# Mutating a minibinder against a CHC2-type zinc finger protein

The target is a bacterial zinc finger CHC2-type domain-containing protein.

Target sequence: MSKSIQEALLDLKARQEAGEKMPCPRCGRDTMKPDLHTNALSRHADGIYVCDDCGTAEAMLDFMRNPLPLECWAQFREGEATADFKAVPGEEALKTIKAEHVPRLIRIFQQWKAGTDFKALRIAAMKECPGLTQIWEEPFQALYTVADGEIVIRFRQNNDAVEVAADHLTKAK

Starting binder sequence: NSPLSPESARDYRAFLARISDLLDLRPPGVTAEQVEEVKRLVAEEVRRAMEAGEPYHEAYPRLLDFVLERLREAVEENQ

Folding the sequences together gives this model.
């Protein structure tokens, strides 16, 4: 019998309530405040605290209708939670492309210099991240503002946050 | 001479920086000009909370709701 996500959440909740020091369960970074209850209460894992950055990201990504699935949280996902992704896994993983793929997208877009055709960047990103069309149309709705003509959108990792600079070098500025 | 702790002051500033970074993702249905206006309104709301000496952890849920409501209003304005 495989352990359900619900059982894992109950274990995590009990560990936090017992005072276990841990990295933020969502992002995996050492950003939790020492007093548990001064951290953010997750909107997606009942009774679980996440760091303030993750709590803020939860609210904003919910507004963007692209919440990070629990399976993608650092606590429940194997591998580095904050590391750059090297590749998008098989086809099923593509349906869960979320904020943790942002470092890879940042690398793709940062490799292109001024004068690079934005369409070429999208094609390159789609080859590396086959679910990217959904990203451009849904989870990163700055991409719907791409439909405002030739707005160049760049993703940047800035410290522990995903930074998106909407480059108004095109006509929507 | 604010009653605000140094920790709360730091947390308020970190919140503004984080919100600004996330707003630069440009939420669906919101223009770049509206993003800048929301940033300005949120900075004003944070400033007011800090001047009132409100501890950050008490203000945080309200500040986050304030951001979401401003974004909702911006979306409605464009429809």
């Amino acid at each position: 019998m495989s352990k359900s996500i619900q059982e894992a959440l109950l274990d995590l909740k009990a560990r936090q309530e017992a005072g276990e020091k841990m990295p933020c369960p969502r992002c995996g970074r050492d950003t939790m405040k020492p007093d548990l209850h001064t951290n953010a209460l997750s909107r997606h894992a009942d009774g679980i605290y996440v760091c303030d950055d993750c709590g803020t990201a939860e609210a904003m990504l919910d507004f963007m209708r692209n919440p990070l699935p629990l399976e993608c949280w650092a606590q429940f996902r194997e591998g580095e939670a904050t590391a750059d992704f090297k590749a998008v896994p098989g086809e099923e993983a593509l349906k869960t492309i979320k904020a943790e793929h942002v470092p890879r997208l940042i690398r793709i877009f940062q490799q292109w210099k001024a004068g690079t055709d934005f369409k070429a960047l999208r094609i390159a990103a789609m080859k590396e991240c086959p679910g990217l069309t959904q990203i451009w149309e849904e989870p990163f709705q700055a991409l719907y503002t791409v439909a405002d003509g030739e707005i160049v959108i760049r993703f940047r990792q800035n410290n522990d946050a995903v930074e998106v600079a909407a480059d108004h070098l095109t006509k929507a500025k | 001479n604010s009653p605000l702790s140094p920790e709360s002051a730091r947390d308020y500033r970190a919140f503004l920086a984080r919100i600004s970074d996330l707003l630069d993702l440009r939420p669906p249905g919101v223009t770049a000009e509206q993003v800048e206006e929301v940033k300005r309104l949120v900075a004003e709301e944070v400033r007011r909370a800090m001047e009132a000496g409100e501890p950050y952890h008490e203000a945080y849920p309200r500040l986050l709701d304030f951001v979401l409501e401003r974004l909702r209003e911006a979306v409605e304005e464009n429809q």

All structures and binding outcomes here are computational predictions, and none has been measured.

Step 1. Following D11N, R18Q and P28I, predicted binding is reduced. In the binder's first helix, Asn11 loses the salt bridge Asp11 makes with target Lys33, while Gln18 keeps arginine's contacts with target Asp53 and Thr56. In the following loop, Ile28 only grazes target Met64, where proline rests snugly. The lost charge pair or the looser packing could be responsible. The starting sequence remains the working design.

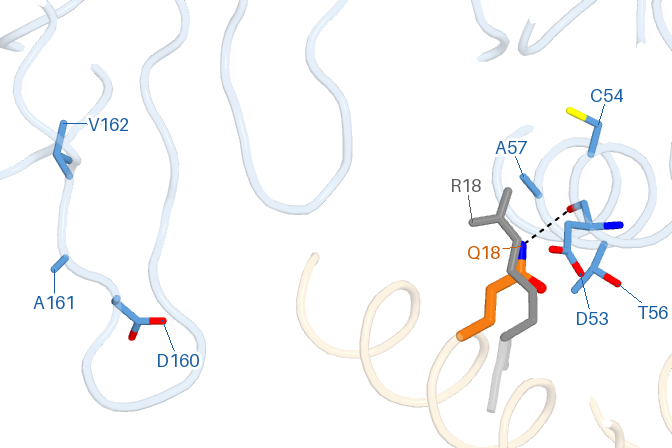
R18Q near target Asp53 and Thr56, with the old side chain gray, the new one orange and target residues blue. The close-ups each come from a single predicted structure, whose polar contacts are dashed; a bond that most other predictions lack is treated as absent in the text.

Step 2. Following L68N and L71N, the binder is expected to bind far less tightly. These third-helix leucines together cover target Ala59, Met60 and Phe63, and without them no reliable binding arrangement emerges. Polar asparagine is probably a poor partner for this greasy patch. Both leucines stay.

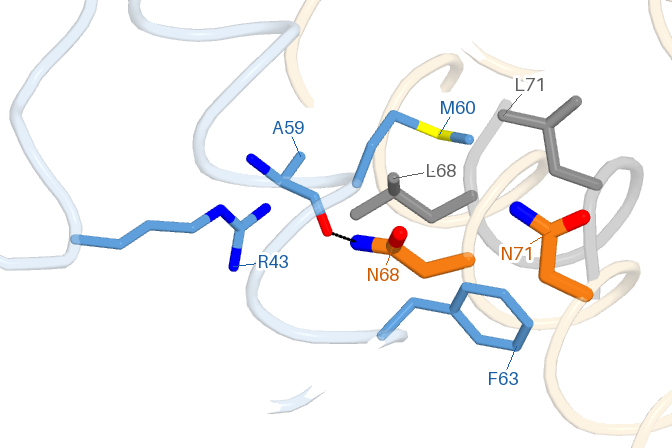
L68N and L71N beside target Ala59, Met60 and Phe63.

Step 3. The bottom line on F15L, P28S and L64W is much poorer predicted binding. Originally, binder Phe15 brushes target Thr56, Pro28 meets target Met64, and Leu64 sits against target Thr56 and Ala59. The variant cannot be placed with confidence and is dropped. Tryptophan may be too bulky here, though the other mutations could also contribute.

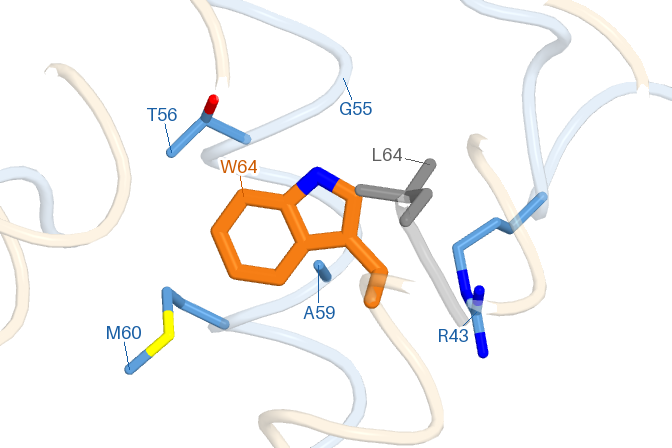
L64W beside target Thr56, Ala59 and Met60.

Step 4. With R26V, Y60F and L68Y, modelled binding is reduced. Binder Arg26 has no stable target contact to lose, but Phe60 lacks the hydroxyl through which Tyr60 hydrogen-bonds to target Thr56. Tyr68 also puts a larger, more polar group where leucine meets target Ala59 and Phe63. The variant's placement is uncertain, so either explanation is tentative. The working design stands.

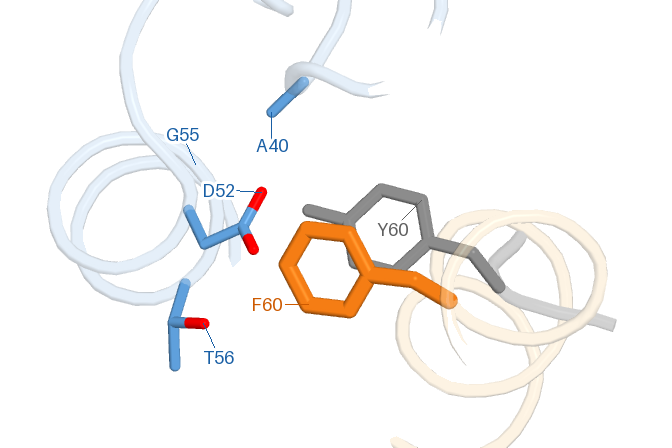
Y60F near target Ala40, Asp52, Gly55 and Thr56.

Step 5. Following L68T, the binder is predicted to hold the target less tightly. No dependable pose emerges, but this lone mutation shows that binder position 68 matters in itself. Threonine, shorter and more polar, probably cannot cover target Ala59 and Phe63 as leucine does. Leu68 is retained.

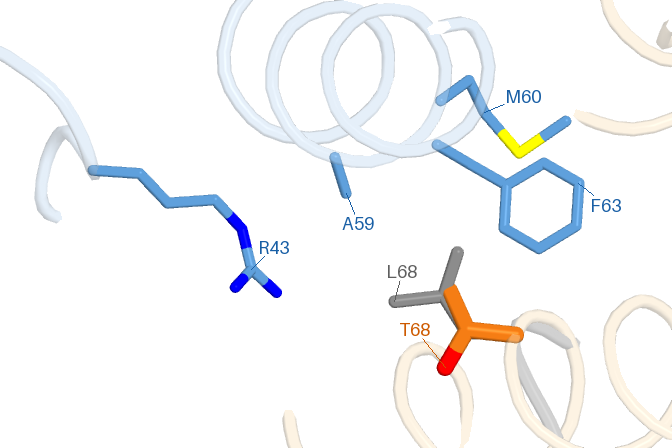
L68T near target Ala59 and Phe63, with the variant laid onto the earlier design's pose.

Step 6. The bottom line on L23M is improved predicted binding. Leu23, in the binder's first helix, lies against target Met60, whereas Met23 only skims it, and the binder shifts. Flexible methionine may let the helix settle more favorably, but the contacts themselves do not explain the gain. L23M enters the working design.

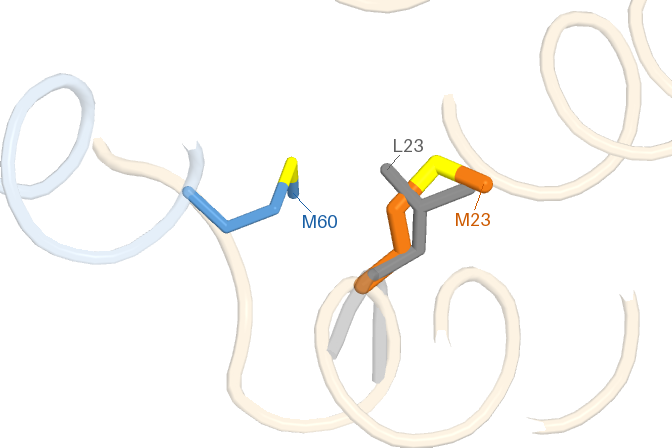
L23M beside target Met60, with the old binder laid onto the new pose.

Step 7. After P27K, L64I and L68M, computed binding is weakened. Binder residue 27 trades target Phe63 for Met64, while Ile64 and Met68 keep their predecessors' partners. As the pose changes, binder Leu25 leaves target Met64, and binder Tyr60 exchanges hydrogen bonds to target Asp52 and Thr56 for bonding to the Gly55 backbone. The cost may lie in these rearrangements, and none of the mutations is kept.

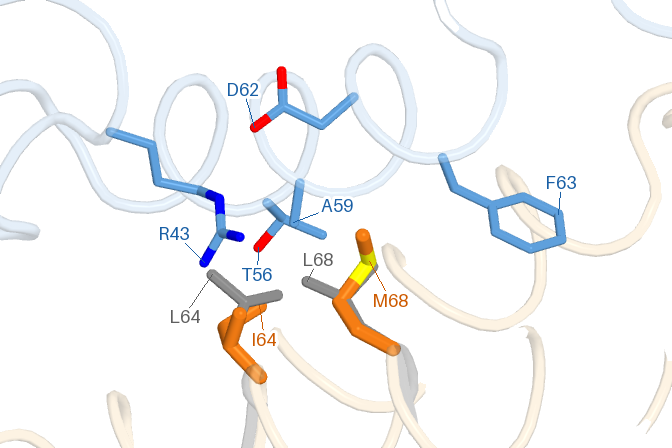
L68M and L64I near target Thr56, Ala59 and Phe63, with the old binder laid onto the new pose.

Step 8. Following I19P, the binder is expected to bind much less tightly. Binder Ile19 nestles against target Thr56 and Met60, which proline hardly reaches. Proline also lacks the backbone hydrogen a helix needs, so it probably distorts the first helix. Binder Leu25 and Pro28 both lose target Met64, and new contacts with target Asp53 and Pro139 evidently fail to compensate. Ile19 stays.

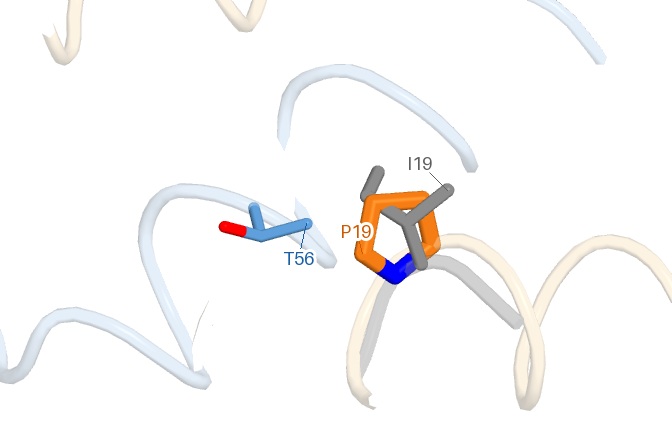
I19P beside target Thr56, with the old binder laid onto the new pose.

Step 9. For I19L and L25I, the bottom line is poorer predicted binding. In the shifted binder, Leu19 keeps target Met60 but loses Thr56, while Ile25 still meets target Met64. Both mutations preserve size and hydrophobicity, which suggests that side-chain branching matters at one or both sites. Neither is carried forward.

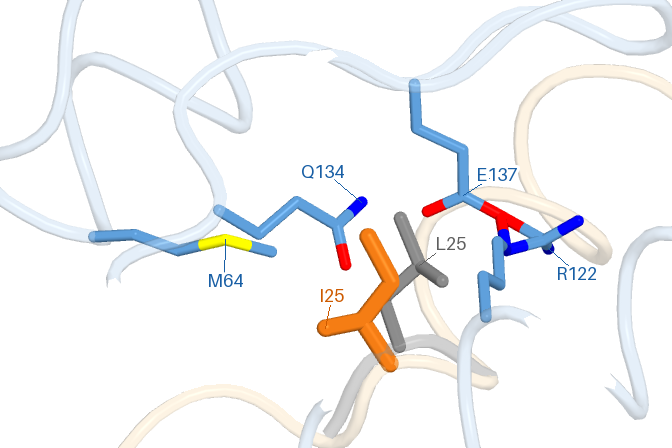
L25I near target Met64 and Glu137, with the old binder laid onto the new pose.

Step 10. Following D11K and R72M, predicted binding is sharply reduced. In the working design, Asp11 lies near the similarly charged target Asp52. Lys11 removes that repulsion but finds no lasting partner. Binder Met72 settles onto target Phe63, which arginine only brushes, yet the binder moves, separating its His57 and Tyr60 from target Thr38 and Ala40. Those losses may outweigh the local gains, and both mutations are discarded.

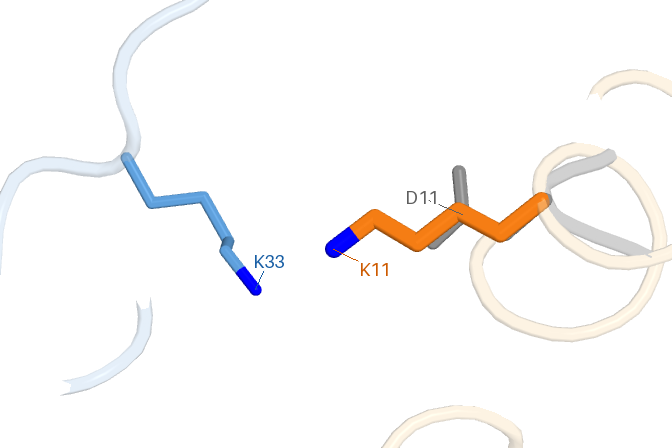
D11K near target Lys33, with the old binder laid onto the new pose.

Step 11. With L22F, P61R and L64I, the binder is predicted to bind more tightly. Binder Leu22 contacts target Thr56, Ala57 and Met60, whereas the larger Phe22 spans target Ala57, Met60, Leu61 and Met64. Binder Ile64 keeps leucine's partners, and Arg61 approaches the likewise positive target Arg43. In the shifted pose, binder Arg18 gains a salt bridge to target Asp53 and a hydrogen bond to Thr56. The ring's broader hydrophobic coverage is a plausible cause, though it is not tested alone. All three mutations join the working design.

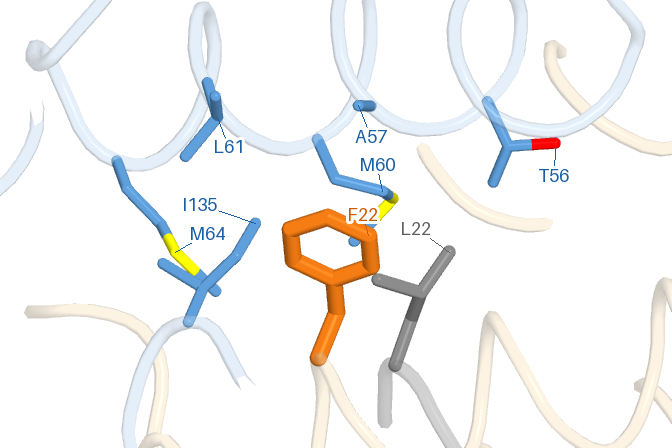
L22F among target Ala57, Met60, Leu61 and Met64.

Step 12. The bottom line on D11G and R61D is essentially unaffected predicted binding. Binder Gly11 gives up aspartate's salt bridge to target Lys33 but also escapes its repulsion from target Asp52. Binder Asp61 ends the like-charge encounter with target Arg43 without forming a stable contact. Gains and losses may cancel, and the working design is unchanged.

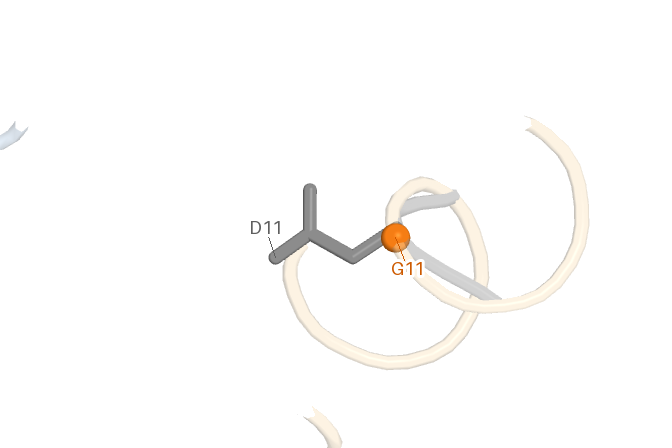
D11G, with the old binder laid onto the new pose and no target residue close enough to draw.

Step 13. After R18Q, I19R and D24Y, modelled binding is greatly reduced. Binder Gln18 cannot reproduce arginine's salt bridge to target Asp53, and Arg19 puts a charge where isoleucine meets the nonpolar target Met60. Binder Asp24 has no regular partner beforehand. The first two mutations are thus the likelier causes, but there is no trustworthy pose to check against. The variant is set aside.

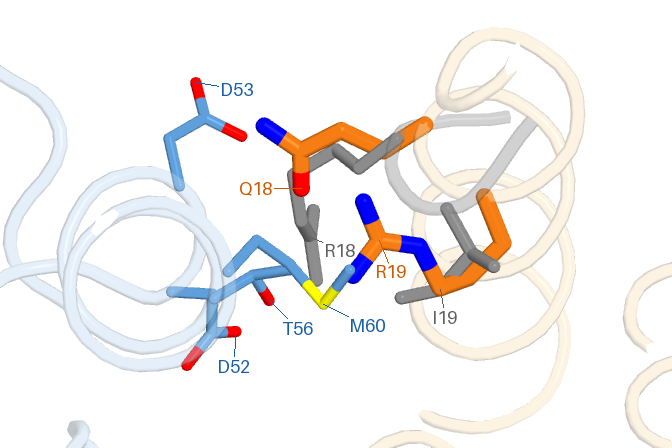
R18Q and I19R near target Asp53, Thr56 and Met60, with the variant laid onto the earlier design's pose.

Step 14. Following R61P, the binder is expected to bind about as tightly as the working design. Restoring proline removes the positive charge near target Arg43 and leaves this position without a steady partner. The result suggests that the gain in step 11 comes from L22F, L64I or both. The working design keeps Arg61.

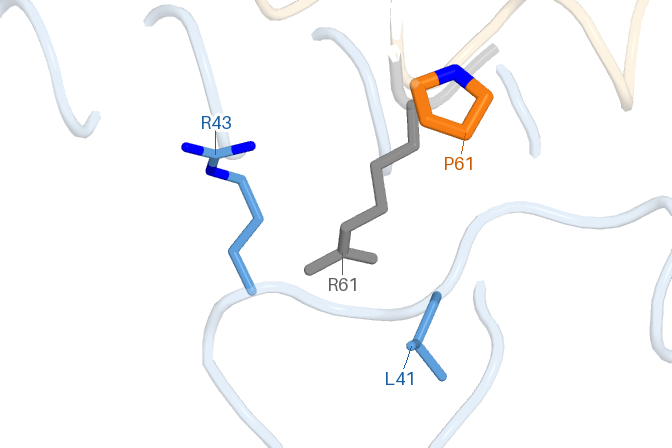
R61P near target Leu41 and Arg43.

Step 15. For A17F and Y60N, the bottom line is improved predicted binding. Binder residue 17 makes no lasting target contact as either alanine or phenylalanine. Binder Asn60 only grazes target Ala40, giving up tyrosine's packing there and its hydrogen bond to the target's Gly55 backbone. Elsewhere, binder Ile64 loses target Thr56, but binder Asp24 gains a salt bridge to target Lys119, and binder Phe22 and Leu25 reach target Glu138 and Glu137, respectively. This wider footprint may explain the gain, though neither mutation can be credited alone. Both are kept.

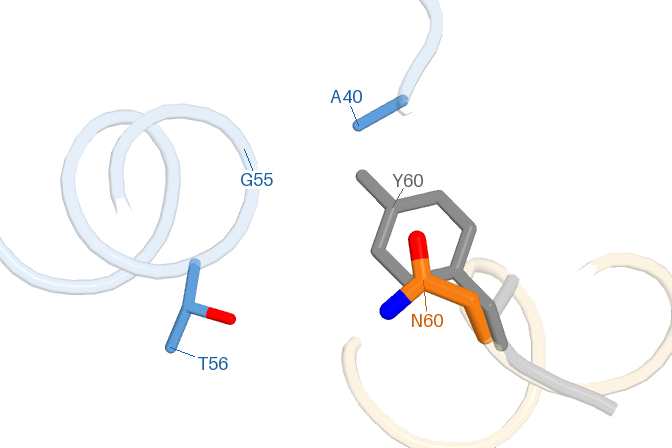
Y60N near target Ala40, Gly55 and Thr56.

The best design overall carries A17F, L22F, L23M, Y60N, P61R and L64I. Its interface is modelled with confidence, and its predicted binding is far better than that of the starting design.

Final sequence: NSPLSPESARDYRAFLFRISDFMDLRPPGVTAEQVEEVKRLVAEEVRRAMEAGEPYHEANRRLIDFVLERLREAVEENQ

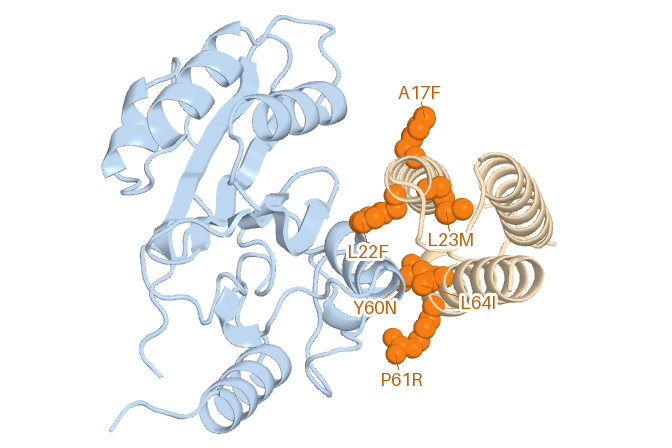
The final complex, with the target pale blue, the binder pale orange and side chains that differ from the start as orange spheres.

The predictions favor a binder that covers the target's helical patch from Thr56 to Met64 with well-fitted nonpolar side chains. On the binder's first helix, that means isoleucine at 19, leucine at 25, methionine at 23 and probably an aromatic ring at 22. The binder's loop residues Pro27 and Pro28 and third-helix residues Val67, Leu68 and Leu71 complete the cover. Around this core, the favored design pairs binder Arg18 with target Asp53, binder Asp24 with target Lys119, and binder Asp65 with target Arg43. Binder position 61 tolerates quite different side chains, and neither Tyr60 nor the Asp11 salt bridge appears indispensable.

The predictions disfavor proline at binder position 19 and small polar residues at 68. Judging only from combined mutations, they also caution against lysine at 11, glutamine at 18, arginine at 19, tryptophan at 64, asparagine at 71 and replacing the loop prolines.